An aspartate on a helix of a bacterial ABC transporter-related protein, flanked by other acidic residues, marks the site a nanobody is designed to bind. All structures and binding effects here are computed estimates that experiments would have to confirm.

Target sequence: MNFIEIKNLVKQYYTGAEEVRAVNGISMNIQKNEFIILLGQSGSGKSTLLTAIGGLNKPTSGSVIVDQIDIYRLNNSRLADFRKEYIGFIFQNFQLMPYLTVEENIMMPLSITELSSEEQRARVDALIKKISLTGKSKRLIHELSGGEQQRVAIARALVNDPLIILADEPTGNLDSRTGAAIMDLFSELNDEGKTIIIVTHNKEYVHYSTKCVELHDGSVKNIEIFKNAMAPAEI

Starting nanobody: QLQLVESGGGLVQAGGSMRLSCAASGFTGTPRMGWHRQAPGKQRELVAKIKADITDYDDSVKGRFTISRDNTKNTVYLQMNSLKVEDTAVYYCAAVRIRTGYPKEYWGQGTQVTVSS

Predicted structure:
């Protein structure tokens, strides 16, 4: 049974009299715990596809089914509940609150939960340790490097323990060494059971993936499937 | 320092059962793990592997062996049922992590399993 099913997905935009199909009839299936790279250039539809999967961008037609839920048949309240339970988003520009501390940014999605203040702080403290920012919980965002800011954004995306991590160009503002460290963190999350979908134009990251989907002008150009070795003898 | 320690091996009669354990220490999170075995004079071969809750088995052990994980103890188990003389080998625990796009492998010292007829 597929974890994510994308069925004939179309997303059109209208600018004046002109119609633009950002996603032009995409179908694909994603299994639980896959590591997916959506590869393509600017304008290929990769970000539009990612946000459609995440329940943030209703398609013009077609369907997105996650864990047997046809998410765009939900009303707005139930779609918001779906995003809170299933989805952690990570963006190229971090989208952190710049006047809040590290811990405040990470804690923000917990404010609507049933957790006590003690439980919220314990979870945030564990995540700060996981992202290697121990001792920086009180720092303001502008005091951090870009790599540190992205680690905070990842911790925030994880704080509600989502099943799916969606990342849009998560290393686009980082140098190659810092970007590789961020990608290693995503690999660790995948090994722990998260389903990972990353939009990028960087072909070097294909080594992390179980499946690479190349997009061009809103359509799938190529799908390449990989097996990541558990041991040297992997066939 | 990252370490894998196997236990639970020994002598068992054909048709019997045995459970191997592998304790992982020093790892951040729960790495991909598996069991390999090496019979005398043969090459080491994969037996079973686990990533998160997803398991896979060599055809020779499918239906007889079960790999499982206790994430609270960072310990992986191999339950071996309906043992055959052909299952006699040193069993190795392995862990793999991806670093900078490349697999990094970690191995235990092995535990002997001997199946008598």
């Amino acid at each position: 049974m597929n974890f994510i099913e994308i069925k004939n997905l179309v997303k059109q935009y209208y600018t004046g009299a002109e119609e633009v199909r950002a996603v032009n009839g995409i179908s694909m299936n994603i299994q639980k715990n896959e590591f997916i790279i959506l590869l393509g250039q600017s304008g290929s539809g990769k970000s539009t596809l990612l946000t459609a999967i995440g329940g943030l961008n209703k398609p013009t037609s077609g369907s997105v089914i996650v864990d047997q839920i046809d998410i765009y048949r939900l009303n707005n309240s139930r779609l918001a509940d779906f995003r809170k339970e299933y989805i952690g988003f990570i963006f190229q520009n971090f989208q952190l609150m710049p006047y809040l501390t590290v811990e405040e940014n990470i804690m923000m999605p917990l404010s609507i939960t049933e957790l006590s203040s003690e439980e919220q702080r314990a979870r945030v403290d564990a995540l700060i340790k996981k992202i290697s920012l121990t001792g920086k919980s009180k720092r303001l965002i502008h005091e951090l490097s870009g790599g540190e800011q992205q680690r905070v954004a990842i911790a925030r995306a994880l704080v509600n323990d989502p099943l799916i991590i969606l990342a849009d160009e998560p290393t686009g503002n980082l140098d190659s060494r810092t970007g590789a460290a961020i990608m290693d963190l995503f690999s660790e999350l995948n090994d722990e059971g998260k389903t990972i979908i990353i939009v990028t134009h960087n072909k070097e990251y294909v080594h992390y993936s179980t499946k690479c989907v190349e997009l061009h002008d809103g359509s799938v150009k190529n799908i390449e499937i990989f097996k990541n070795a558990m041991a040297p003898a992997e066939i | 320092q990252l370490q894998l320690v196997e236990s639970g091996g020994g002598l068992v009669q054909a048709g019997g059962s045995m459970r191997l354990s592998c304790a992982a220490s020093g790892f951040t999170g729960t790495p991909r793990m598996g069991w390999h075995r090496q019979a005398p004079g043969k090459q080491r071969e994969l037996v079973a592997k686990i990533k998160a809750d997803i398991t896979d088995y060599d055809d020779s052990v499918k239906g007889r062996f079960t790999i499982s994980r206790d994430n609270t103890k960072n310990t992986v188990y191999l339950q071996m049922n309906s043992l055959k003389v052909e299952d006699t080998a040193v069993y190795y625990c392995a862990a793999v992590r991806i670093r900078t796009g490349y697999p990094k492998e970690y191995w235990g010292q092995g535990t002997q399993v001997t199946v008598s007829s």

Numbering runs sequentially along each chain, without an antibody scheme. The aspartate is target Asp191, which initially forms a salt bridge with binder Arg32. All mutations are in the binder, and the partners they contact are on the target.

## Positions 54 and 100

If the binder carried Ile54 to Leu and Thr100 to Gly, would binding get stronger? Yes, it is predicted to. In CDR2, leucine rests against target Asn33 as isoleucine does, and in CDR3, glycine keeps the backbone hydrogen bond to Asp184, which needs no side chain. These unchanged contacts do not explain the gain. The candidate becomes the parent, the design on which further mutations are made.

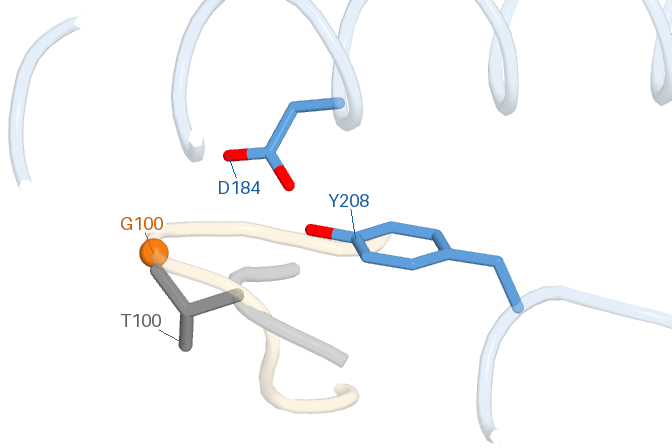
Thr100 to Gly, with the old side chain gray, the new residue orange, and target Asp184 and Tyr208 blue. Each close-up shows one of several predicted models, with close polar atoms joined by dashes; the discussion ignores those that don't recur across predictions.

## Positions 52 and 54

Would a candidate with Ala52 to Gly and Leu54 to Val beat the parent? Probably not; its predicted binding falls short. Position 52 keeps its backbone bond to target Asp191, while the shorter valine leaves Asn33 for Met230, and binder Trp107 picks up Ile235. Leaving Asn33 may be the cost, though neither mutation is tested alone.

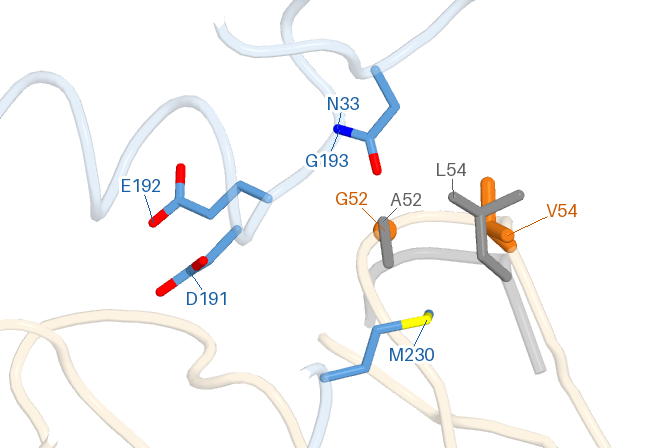
Ala52 to Gly and Leu54 to Val, near target Asn33, Asp191 and Met230.

## Positions 30, 52, 98 and 99

Do Thr30 to Pro, Ala52 to Gly, Ile98 to Val and Arg99 to Lys together improve binding? Yes, an improvement is predicted. Proline settles against target Glu192, which threonine only grazes. Gly52 keeps the backbone bond to Asp191, Val98 stays on Tyr208, and Lys99, still positive, preserves the salt bridge to Glu188. Binder Arg97 newly leans on Glu188 and pairs with Asp191, a plausible benefit on this acidic surface. All four mutations carry forward.

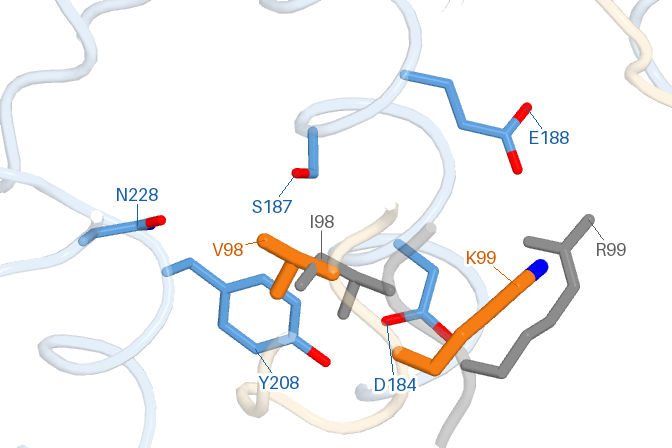
Ile98 to Val and Arg99 to Lys, near target Glu188 and Tyr208.

## Positions 32 and 105

Do Arg32 to Lys and Glu105 to Asp affect binding? They seem to: predicted binding weakens. Lysine still touches target Asp191 but loses arginine's salt bridge and its hydrogen bond to the Ala229 backbone, perhaps because it has less reach and fewer donors. The shorter Asp105 only skims Ala233, where glutamate sits closely. The parent stays.

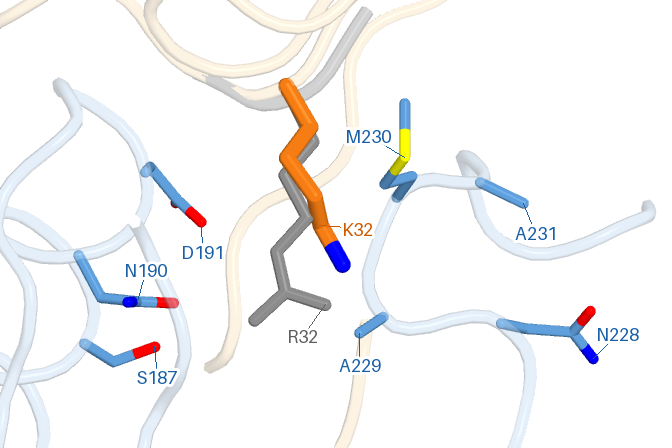
Arg32 to Lys, near target Asp191 and Ala229.

## Positions 51, 94, 97 and 105

Where does a candidate with Lys51 to Leu, Ala94 to Val, Arg97 to Tyr and Glu105 to Met land relative to the parent? Far below it in predicted binding, with no reliable bound structure. In the parent, Lys51 hydrogen-bonds to target Asn190 and the Asn33 backbone, Arg97 pairs with Asp191, Glu105 touches Ala233, and Ala94 has no lasting contact. Leucine's side chain cannot hydrogen-bond and tyrosine has no positive charge, so those two are the likeliest suspects.

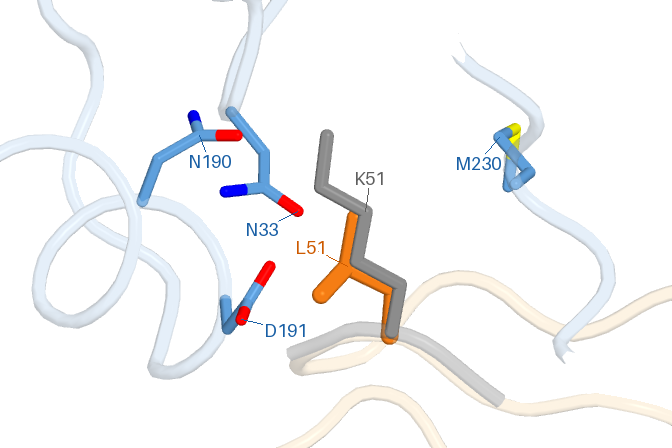
Lys51 to Leu, overlaid on the parent's pose, near target Asn33 and Asn190.

## Positions 54 and 97

If the binder carried Leu54 to Val and Arg97 to Tyr, would binding get stronger? No, it is predicted to weaken sharply, and the binder cannot be placed with confidence. The parent's Leu54 lies against target Asn33 and Met230, while its Arg97 engages Glu188 and Asp191. Both candidates with Tyr97 fare badly, which suggests that the charge matters, although Val54 also appears in an earlier setback.

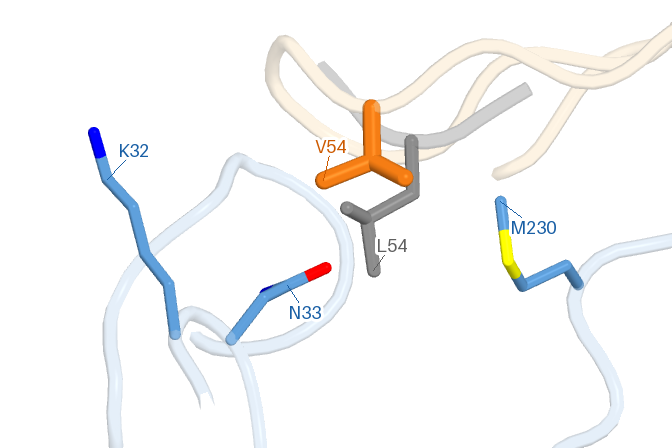
Leu54 to Val, near target Lys32, Asn33 and Met230.

## Positions 96 and 102

Assuming a candidate with Val96 to Tyr and Tyr102 to Lys were built, would it beat the parent? Most likely, yes, going by the prediction. Tyr96 keeps valine's contact with target Pro232, and aromatic rings often sit well against proline. Lys102 brushes Met230, whereas tyrosine there has no stable partner.

Elsewhere, binder Lys49 gains a hydrogen bond to the Glu234 backbone and contact with Ile235, and binder Lys51 adds a bond from its own backbone to Asn33. These may outweigh the loss of Arg32's bond to Ala229. This candidate is the new parent.

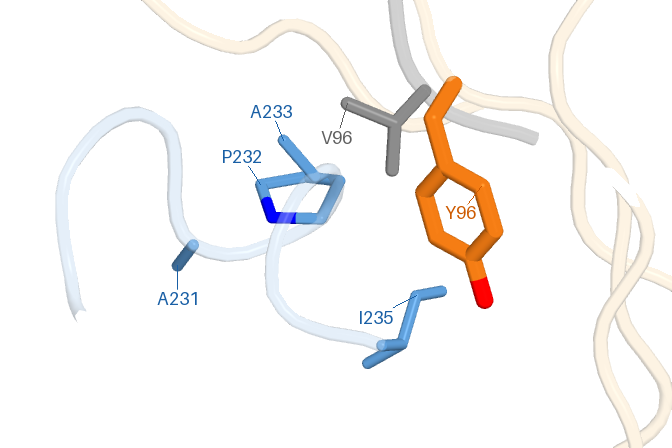
Val96 to Tyr, near target Pro232 and Ile235.

## Positions 32 and 105 again

Are Arg32 to Lys and Glu105 to Asp an improvement on this parent? No; predicted binding is neither better nor worse. The salt bridge to target Asp191 goes again, as does position 105's faint contact with Pro232. The binder shifts, giving up the new Lys49 and Lys51 contacts, while its Thr28 bonds to Lys130 and its Lys49 meets Met230. That exchange may compensate, so the same mutations can cost less in a different background. The parent is kept.

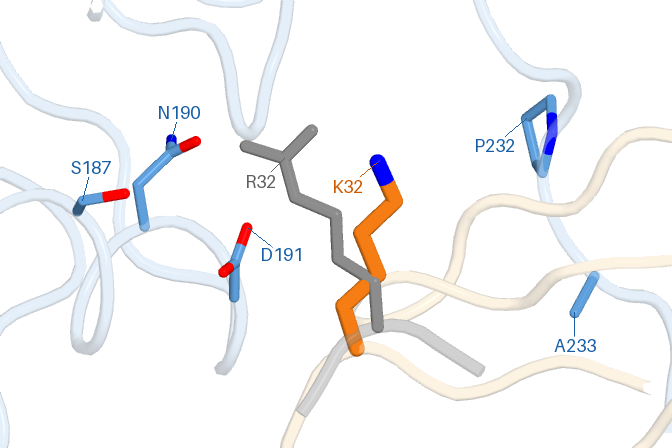
Arg32 to Lys, near target Asp191 and Pro232.

## Positions 104 and 105

Do Lys104 to Asn and Glu105 to Asp affect binding? Apparently so: modelled binding weakens. Position 104 has no steady partner before or after, and position 105 loses only its light touch on target Pro232. Yet the binder moves: its Thr28 trades a bond to Glu188 for contact with Lys130, Lys49 leaves Glu234 and Ile235 for Met230, and Leu54 reaches Pro232. The effect is probably indirect, perhaps through the shape of CDR3.

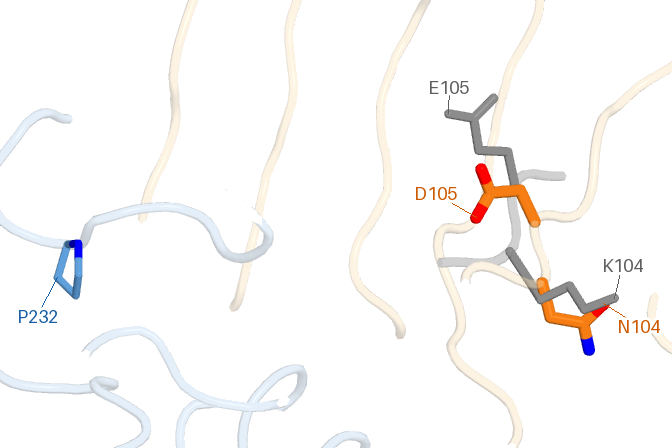
Lys104 to Asn and Glu105 to Asp, with target Pro232.

## Positions 49, 51, 54 and 102

Where do Lys49 to Tyr, Lys51 to His, Leu54 to Asn and Lys102 to Met leave the binder? Far below the parent in predicted binding, without a trustworthy pose. The mutations replace the lysines that bond to target Glu234, Asn33 and Asn190, the leucine beside Asn33, and the lysine grazing Met230. Rings may be poor substitutes for long, flexible donors in CDR2, but no single mutation can be blamed.

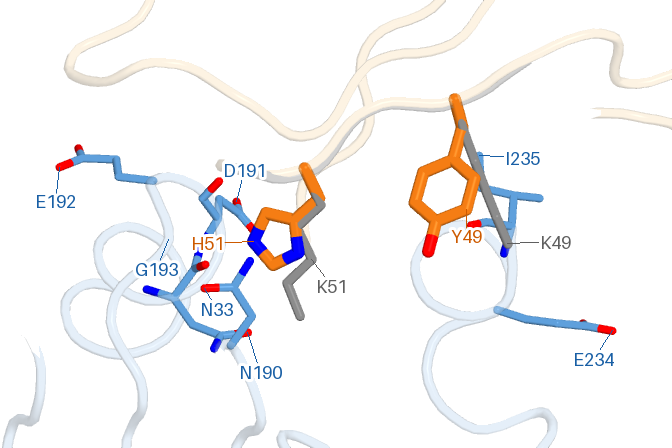
Lys49 to Tyr and Lys51 to His, overlaid on the parent's pose, near target Asn33, Asn190 and Glu234.

## Positions 29 and 32

Would Gly29 to Ala with Arg32 to Ser strengthen binding? No, it is expected to weaken greatly. Ala29 sits closer against target Glu192 than glycine does, but serine offers Asp191 a hydrogen bond in place of a salt bridge. The binder shifts, its Lys49 leaves Glu234 and Ile235, and its Lys51 backbone releases Asn33. Since the Lys32 candidates suffer less, losing length and charge here may be the main cost.

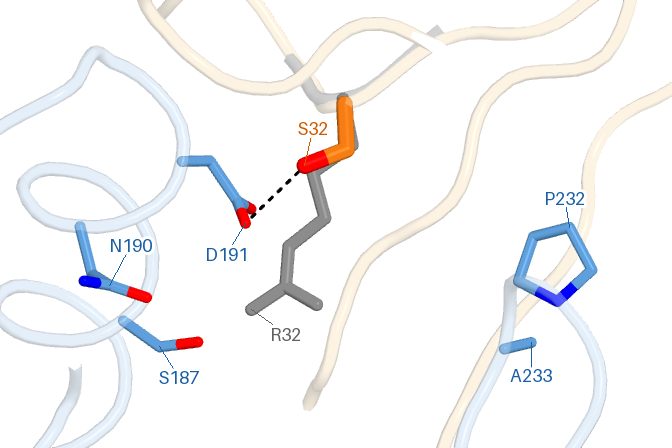
Arg32 to Ser, near target Ser187, Asn190 and Asp191.

## Positions 31, 54, 101 and 103

Would a candidate with Pro31 to Leu, Leu54 to Met, Gly101 to Ala and Pro103 to His outdo the parent? Probably not; computed binding is weaker. In an altered pose, Leu31 presses closer to target Asp191, Met54 leaves Asn33 for target Gln31, Glu34 and Thr210, and His103 swaps Met230 for bonds to the Asn228 and Ala229 backbones. Ala101 loses glycine's backbone bond to Tyr208, and binder Thr28 and Lys49 lose their hydrogen bonds too. Replacing glycine and prolines may reshape the loops at a cost the new contacts cannot repay.

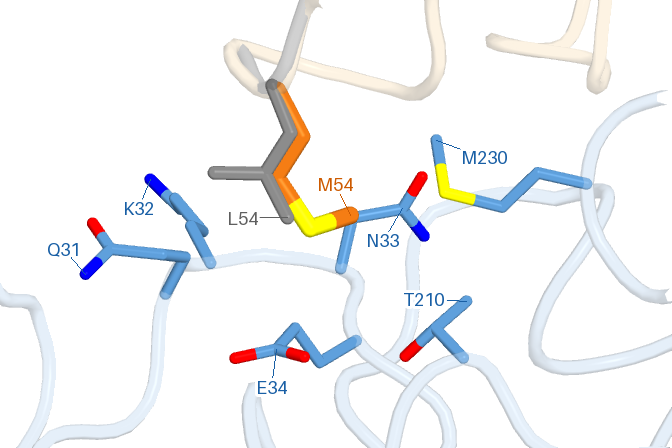
Leu54 to Met, with the parent overlaid on the new pose, near target Gln31, Asn33, Glu34 and Thr210.

## Positions 52 and 99

Do Gly52 to Thr and Lys99 to Asp represent an improvement? No, a large regression is predicted, and no dependable pose emerges. Aspartate puts a negative charge where lysine pairs with target Glu188, probably turning attraction into repulsion. Branched threonine may also crowd the backbone bond to Asp191 that both alanine and glycine allow.

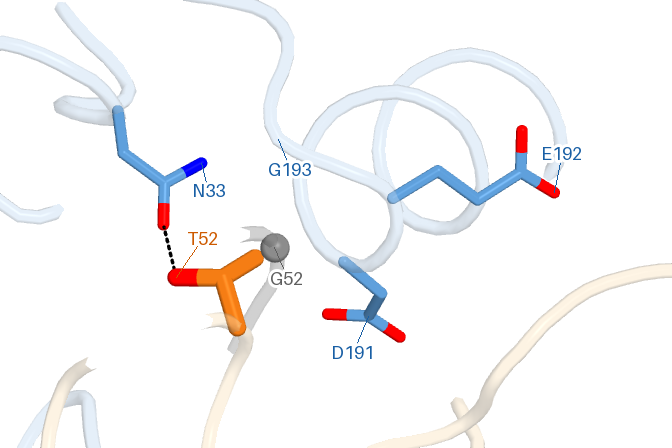
Gly52 to Thr, near target Asp191, Glu192 and Gly193.

## Positions 32 and 96

Do Arg32 to His and Tyr96 to Pro change binding? They seem to: predicted binding drops steeply, and the binder's placement is uncertain. Histidine, shorter and mostly neutral, is unlikely to keep the salt bridge to target Asp191. Proline removes the aromatic ring lying on Pro232 and may distort the base of CDR3.

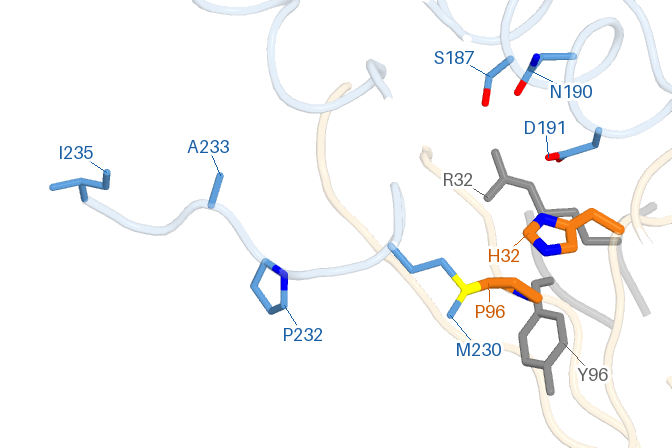
Arg32 to His and Tyr96 to Pro, near target Asp191 and Pro232.

## What the target favors

The best design combines Thr30 to Pro, Ala52 to Gly, Ile54 to Leu, Val96 to Tyr, Ile98 to Val, Arg99 to Lys, Thr100 to Gly and Tyr102 to Lys. It is predicted to bind far better than the start, with moderate confidence in its interface.

Final sequence: QLQLVESGGGLVQAGGSMRLSCAASGFTGPPRMGWHRQAPGKQRELVAKIKGDLTDYDDSVKGRFTISRDNTKNTVYLQMNSLKVEDTAVYYCAAYRVKGGKPKEYWGQGTQVTVSS

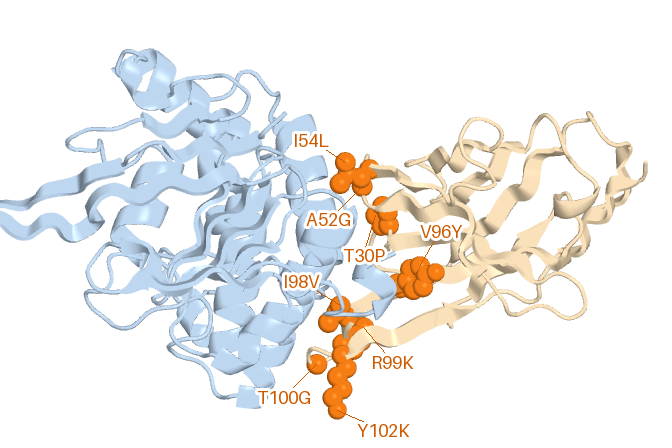
The whole final complex, with the target pale blue, the binder pale orange and the mutated side chains as orange spheres.

The predictions favor long, positive side chains facing the acidic helix: binder Arg32 and Arg97 for target Asp191, and lysine or arginine at 99 for Glu188. They also favor lysines at 49 and 51 as donors to target Glu234, Asn33 and Asn190, and glycines at 52, 100 and 101, where the backbone does the bonding. Around these, nonpolar and aromatic groups provide the packing, with binder Pro30 on Glu192, Leu54 on Asn33, Tyr96 on Pro232, Val98 on Tyr208 and Pro103 on Met230.

Because the mutations come in groups, the cautions are inferences: avoid neutral residues at 32 and 97, an acid at 99, branching at 52, valine at 54 and replacement of Lys49 or Lys51. Even residues at the edge of CDR3 deserve care, since changing them can move the whole binder in the predicted complex.